# Fitting a nanobody to a GIY-YIG nuclease superfamily protein

How do you cover a protein surface where greasy side chains lie right beside charged ones? Nonpolar groups gain from being tucked away from water, while charges are costly to bury without a partner. A nanobody faces both demands at this site on a GIY-YIG nuclease superfamily protein from Bacteroidota.

Target sequence: MFTVYILYSHKFNQIYIGYTSDLPNRFLSHNELATKGHTIKYRPWVIAYTEEYQSKTEAIKRENYLKSTQGRKFARDIIQEKFDSPDG

Starting nanobody: QVQLQESGGGLVQAGGSLRLSCTTSGFTYDNGTLSWFRQAPGEEREFVGRIIIIFDLTRYADSVKGRFTISRDNAKNTFYLQMNSLKTEDTAVYYCAAEDYLTDKKYWGQGTQVTVSS

Predicted starting complex, target first:
Amino acid sequence: MFTVYILYSHKFNQIYIGYTSDLPNRFLSHNELATKGHTIKYRPWVIAYTEEYQSKTEAIKRENYLKSTQGRKFARDIIQEKFDSPDG
Amino acid sequence: QVQLQESGGGLVQAGGSLRLSCTTSGFTYDNGTLSWFRQAPGEEREFVGRIIIIFDLTRYADSVKGRFTISRDNAKNTFYLQMNSLKTEDTAVYYCAAEDYLTDKKYWGQGTQVTVSS
Repeated sequence: MFTVYILYSHKFNQIYIGYTSDLPNRFLSHNELATKGHTIKYRPWVIAYTEEYQSKTEAIKRENYLKSTQGRKFARDIIQEKFDSPDG
Repeated sequence: QVQLQESGGGLVQAGGSLRLSCTTSGFTYDNGTLSWFRQAPGEEREFVGRIIIIFDLTRYADSVKGRFTISRDNAKNTFYLQMNSLKTEDTAVYYCAAEDYLTDKKYWGQGTQVTVSS
């Protein structure tokens, strides 16, 4: 089971897109435990969206789509609907 | 507005048990944490444990692991710290805290005293 996920940082108006087989621990790494990587400088993160796949190949394919121009628009539309404007 | 209130502190003998409560109001639990910290006189506030709300995932400081357990009762807007096998070094003021990942705001209770006698 693989989860494709979108994280949102309201404080920095940032989006992160990834996939994992262990979302709870991956999220804890993003928000707390990791000492290196892109996401640590935009903490804290919330989970904005998830999709689940049985296949790693399908999860990677979906992740790649979400990182495209059209996929990021989809992600921003979800964030706008769920969390309103990031202007705060 | 967010309010946190601790209760359940007191005097207990070493080896004994005590359960602290933290009642929350005005805090939405979608994305955030509820935590316990403690502070002994002359020392900095020390992390005790927390729950990552969305995953119901608990973590503890090494000094209390296996002796302390965090739990929640959402119907009462309350989370708990069950403290077993207490030691004199557990003596401190215990604080509950909430963190809202969306707003990046942190909230603190007023604290409750726990005193462990030998």

Every structure and outcome here is computed, so the verdicts reflect predicted interface scores and not measured affinities. Each mutant is made from, and compared with, the best design so far, called the template. Residues are numbered sequentially along each chain, with no antibody numbering scheme.

## F55Y

F55, in the nanobody's CDR2 loop, rests against the target's L23, P24, F27 and I47. Tyrosine adds a hydroxyl to its ring.

The modelled interface deteriorates sharply, and the mutant has no reliable placement on the target. This patch is nonpolar, so the hydroxyl probably lacks either room or a hydrogen-bond partner.

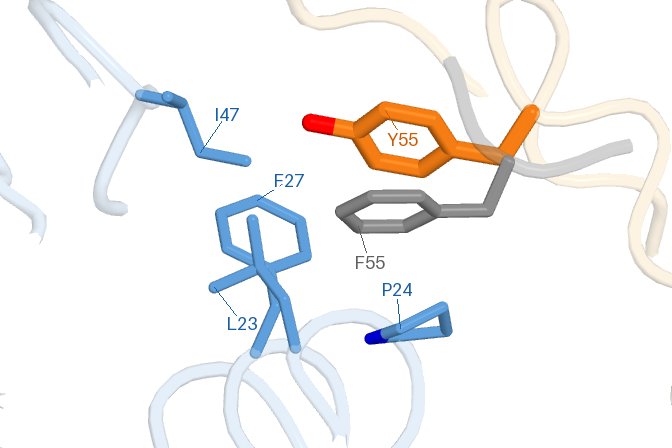
F55Y laid onto the template's pose, with the old side chain gray, the new one orange and target residues L23, P24, F27 and I47 blue. Throughout, dashed lines are the polar contacts of just the one model drawn; the text goes by what most predictions agree on, which may be fewer bonds.

## N31W

The nanobody's N31, in CDR1, touches V46 on a target strand. Here that small amide becomes a bulky tryptophan.

The mutation is predicted to diminish binding greatly, and no convincing complex emerges. Although valine is a hydrophobic neighbour, a rigid indole may be too large for the space beside it.

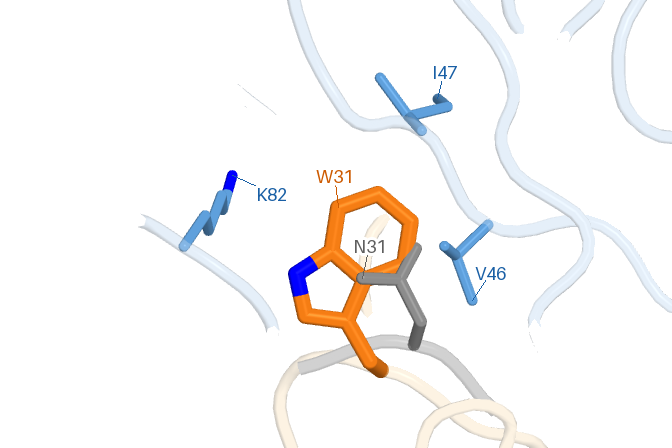
N31W overlaid on the template's pose, near target residues V46, I47 and K82.

## N31E

The same CDR1 asparagine, next to the target's V46, now becomes glutamate.

By the score, this mutant is far inferior, and its position on the target is uncertain. A plausible cause is that the carboxylate gives up water near the strand without finding a positive partner.

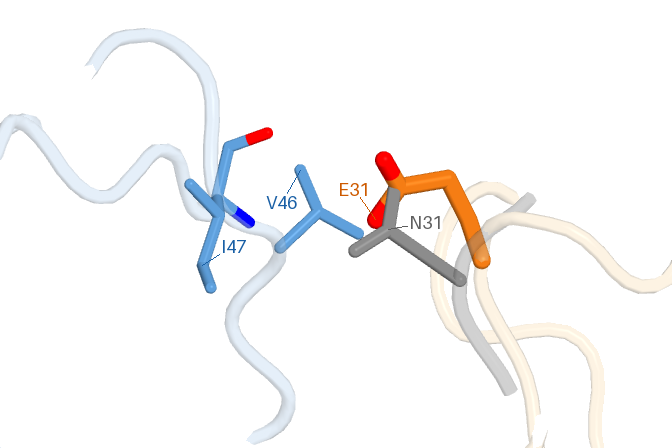
N31E placed on the template's pose, beside target residues V46 and I47.

## D104N

D104, in CDR3, lies against the target's K11 and P44 and forms a salt bridge with the lysine. Asparagine has nearly the same shape but is neutral.

The modelled interface deteriorates badly, leaving no dependable pose. Since the size hardly changes, the loss of charge pairing with K11 is the likely reason.

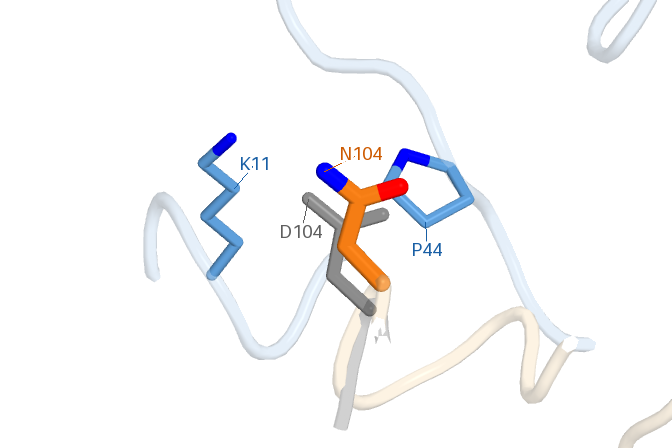
D104N superimposed on the template's pose, with target residues K11 and P44.

## L57S

In CDR2, L57 leans on P24 in a target helix. Serine makes this position smaller and polar.

The result is much inferior by the score, and the docking becomes unreliable. Serine probably cannot cover the proline's nonpolar ring as leucine does.

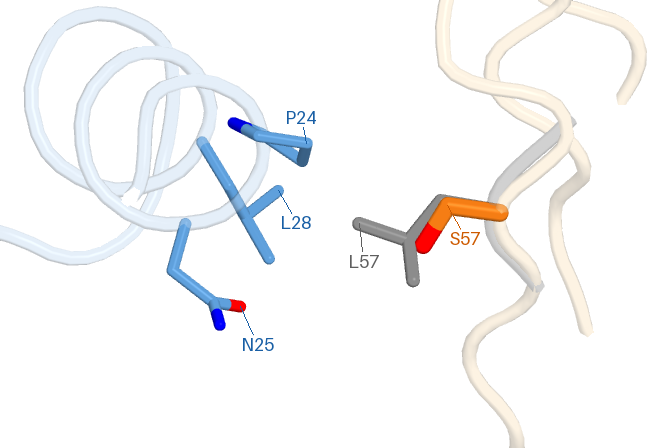
L57S laid onto the template's pose, near target residues P24, N25 and L28.

## L102S

L102, in CDR3, nestles among the target's Y8, H10, V46 and F83. This mutant puts serine there.

The change is predicted to diminish binding severely, with no trustworthy arrangement of the two proteins. A short polar side chain would likely leave this largely aromatic cluster unfilled.

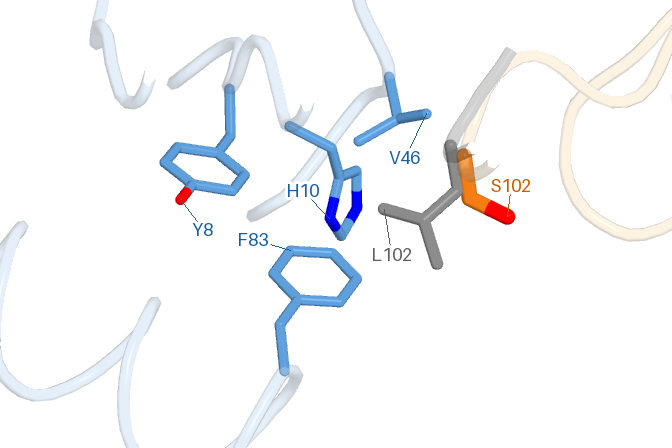
L102S with target residues Y8, H10, V46 and F83.

## Y101I

The neighbouring CDR3 residue, Y101, contacts the target's F27, N31 and P44. Isoleucine replaces its flat ring with a branched aliphatic group.

The modelled interface deteriorates steeply, and new contacts cannot be assigned with confidence. Tyrosine spans a target helix and a loop, and isoleucine may lack the reach and shape to do so.

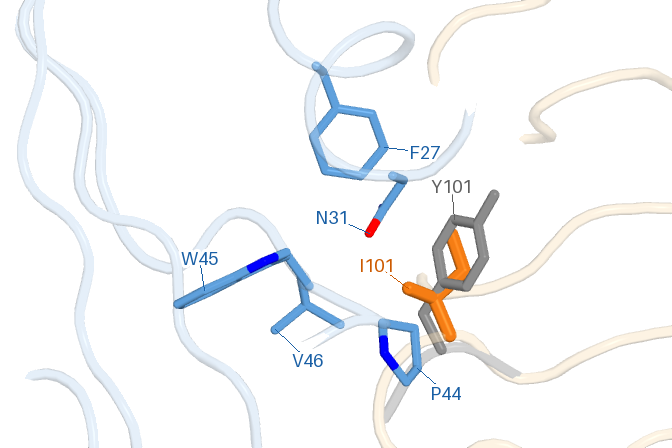
Y101I overlaid on the template's pose, with target residues F27, N31, P44, W45 and V46.

## F55M

This mutation puts a flexible methionine where the nanobody's F55 meets the target's L23, P24, F27 and I47.

The mutant is far inferior by the score and finds no clear pose, so the starting design is still the template. Hydrophobicity alone seems insufficient here. Together with F55Y, the result suggests a preference for a flat, wholly nonpolar ring.

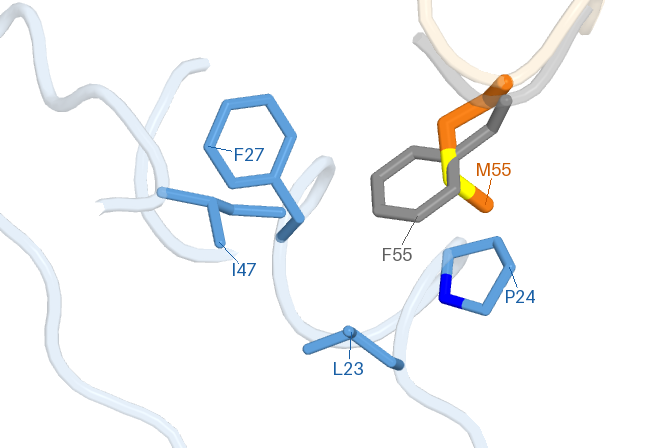
F55M set on the template's pose, among target residues L23, P24, F27 and I47.

## I52L

I52, in CDR2, sits against the target's helical residues F27 and L28. Leucine has the same atoms but branches one carbon farther from the backbone.

The modelled interface improves, and I52L joins the template. In this model L52 touches F27 but makes no steady contact with L28, so added contacts do not explain the gain. The shifted branch may simply fit with less strain.

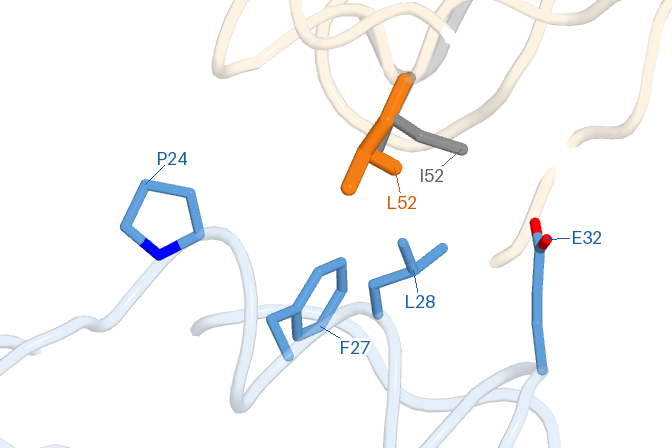
I52L beside target residues P24, F27, L28 and E32.

## L102R

Arginine takes the place of the nanobody's L102, which is surrounded by the target's Y8, H10, V46 and F83.

This is predicted to diminish binding substantially. R102 keeps only the contact with H10, perhaps because its long, charged side chain cannot settle into the cluster. As with serine, the lost nonpolar packing is the likely cost.

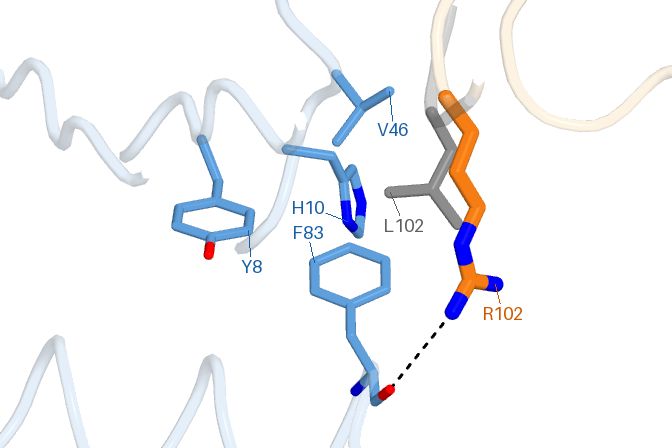
L102R with target residues Y8, H10, V46 and F83.

## Y101P

In the current template, the nanobody's Y101 touches the target's F27, N31 and P44 and also hydrogen-bonds to its E32. The mutation swaps it for proline.

By the score the mutant is greatly inferior, and its binding geometry is unresolved. Like isoleucine, proline offers neither the aromatic ring nor the hydroxyl, and it may also distort CDR3.

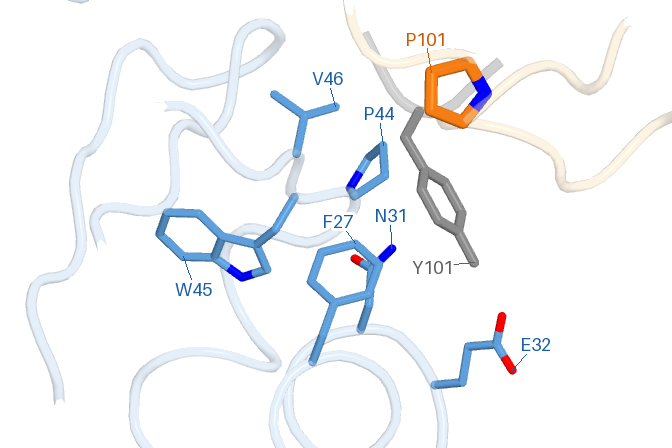
Y101P near target residues F27, N31, E32, P44, W45 and V46.

## N31Q

The nanobody's N31 still contacts the target's V46. Glutamine extends its amide by one methylene.

The mutation is predicted to boost binding and is carried forward with I52L. Q31 lies against both V46 and I47 and hydrogen-bonds to the backbone of I47. The extra length probably brings the amide within reach of the strand. Glutamate is just as long but cannot donate a hydrogen bond from its charged side chain, which may explain its different result on the earlier template.

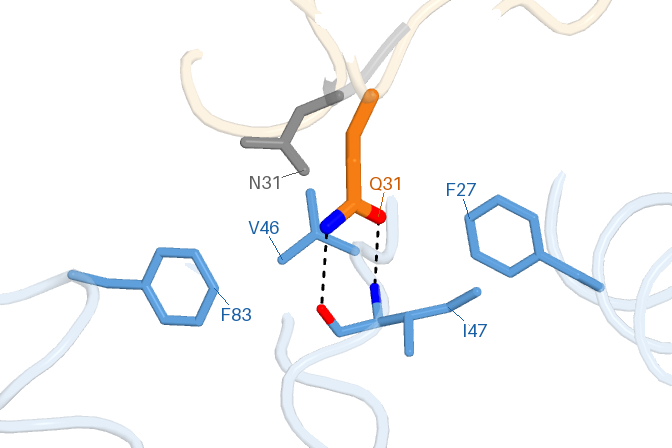
N31Q with target residues F27, V46, I47 and F83.

## Q31W

Tryptophan now replaces the nanobody's Q31, which touches the target's V46 and I47 and bonds to the I47 backbone.

The modelled interface deteriorates drastically, with no credible pose. Tryptophan has now fared poorly in two backgrounds, supporting the idea that this spot suits a slim, neutral amide.

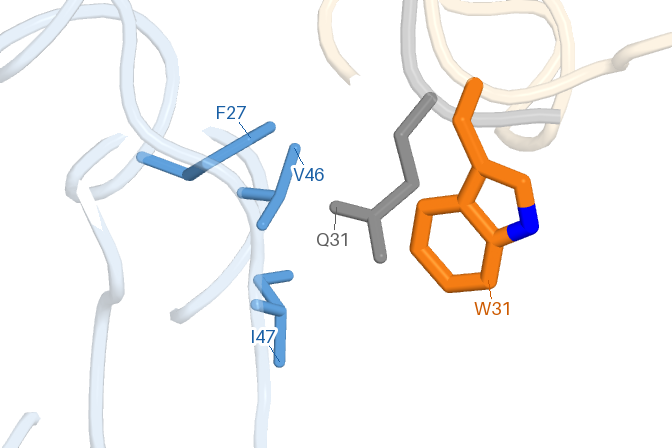
Q31W laid onto the template's pose, beside target residues F27, V46 and I47.

## D104E

The nanobody's D104 contacts the target's P44 and K11, pairing with the lysine's charge. Glutamate carries the same negative charge on a longer arm.

This mutant is inferior by the score, though the drop is milder than for D104N. E104 still touches K11 and P44, but the salt bridge is gone. Apparently the charge must also sit at a suitable distance.

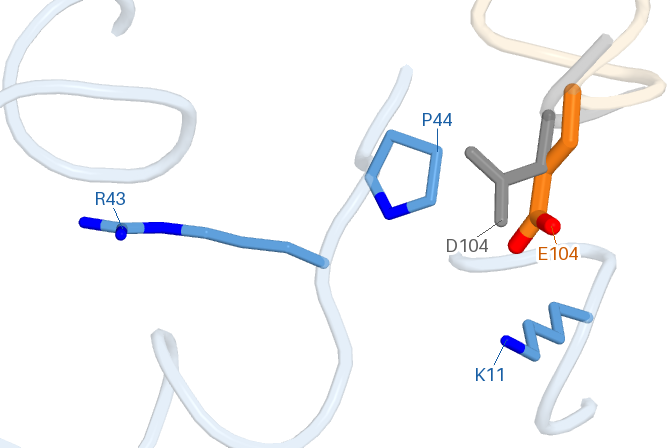
D104E near target residues K11, R43 and P44.

## L52R

In the present template, the nanobody's L52 meets both F27 and L28 of the target. This mutant carries arginine instead.

The swap is predicted to diminish binding strongly, and the complex can no longer be modelled with confidence. Isoleucine and leucine both suit this oily helix face, whereas arginine probably crowds it and buries a charge.

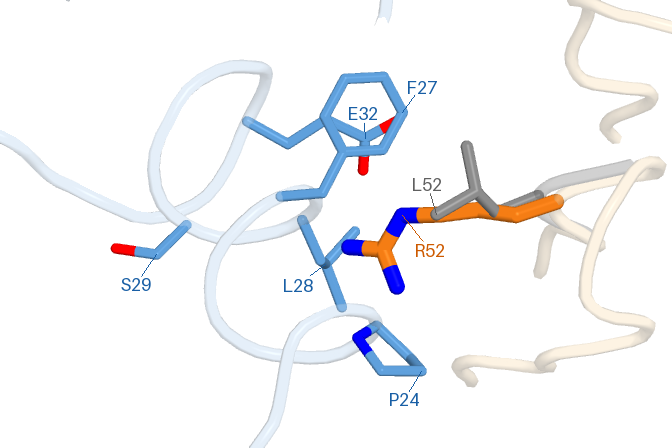
L52R overlaid on the template's pose, with target residues P24, F27, L28, S29 and E32.

## F55I

The nanobody's F55, still against the target's L23, P24, F27 and I47, becomes isoleucine.

The modelled interface deteriorates heavily, and the nanobody's placement is left in doubt. Isoleucine is nonpolar, but like methionine it presumably cannot reproduce the broad face of a phenyl ring.

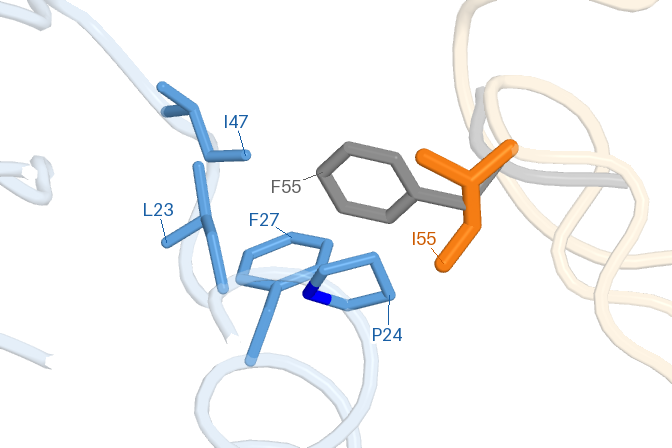
F55I placed on the template's pose, among target residues L23, P24, F27 and I47.

## D56S

D56 lies between F55 and L57 in CDR2 and has no consistent contact with the target. Serine shortens it and removes its charge.

The mutant is superior by the score and becomes the template. S56 makes no lasting contact either, so the contacts do not explain the result. An indirect effect on the loop's shape or charge is possible.

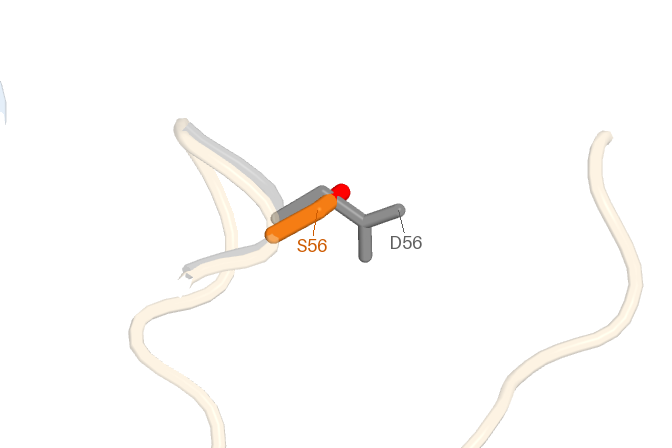
D56S, with no target residue close enough to be drawn.

## The design with N31Q, I52L and D56S

The best design overall combines these three mutations. It is far superior to the start by the score, and its interface is predicted with confidence.

Final nanobody: QVQLQESGGGLVQAGGSLRLSCTTSGFTYDQGTLSWFRQAPGEEREFVGRILIIFSLTRYADSVKGRFTISRDNAKNTFYLQMNSLKTEDTAVYYCAAEDYLTDKKYWGQGTQVTVSS

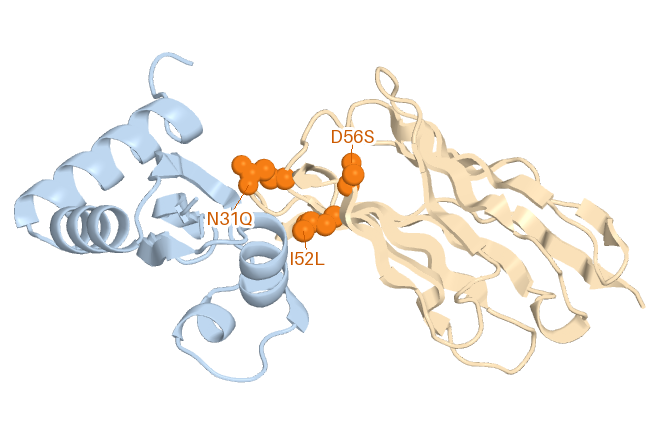
The whole final complex, with the target pale blue, the nanobody pale orange and the side chains that differ from the start as orange spheres.

## What this target wants from a binder

The predictions favor a nonpolar CDR2 surface over the target's L23, P24, F27 and L28. On the nanobody, that means phenylalanine at 55, which also reaches the target's I47, and leucines at 52 and 57. The nanobody's I54 adds packing against F27, and its R50 and R59 form salt bridges with the target's E32, although none of those three positions is varied here.

In CDR3, the models prefer tyrosine at 101, to span the target's F27, N31 and P44 and hydrogen-bond to E32. They favor leucine at 102 for the cluster of Y8, H10, V46 and F83, and aspartate at 104 to pair with the target's K11. In CDR1 they favor glutamine at 31, whose amide reaches the backbone of the target's I47. Outside the direct contacts, serine is preferred to aspartate at nanobody position 56.

The predictions argue against arginine at nanobody positions 52 and 102, serine at 57 and 102, tryptophan or glutamate at 31, and losing the aromatic ring at 55 or 101. Even conservative mutations deserve care, since an extra hydroxyl at 55, or a longer or neutral side chain at 104, is expected to weaken binding.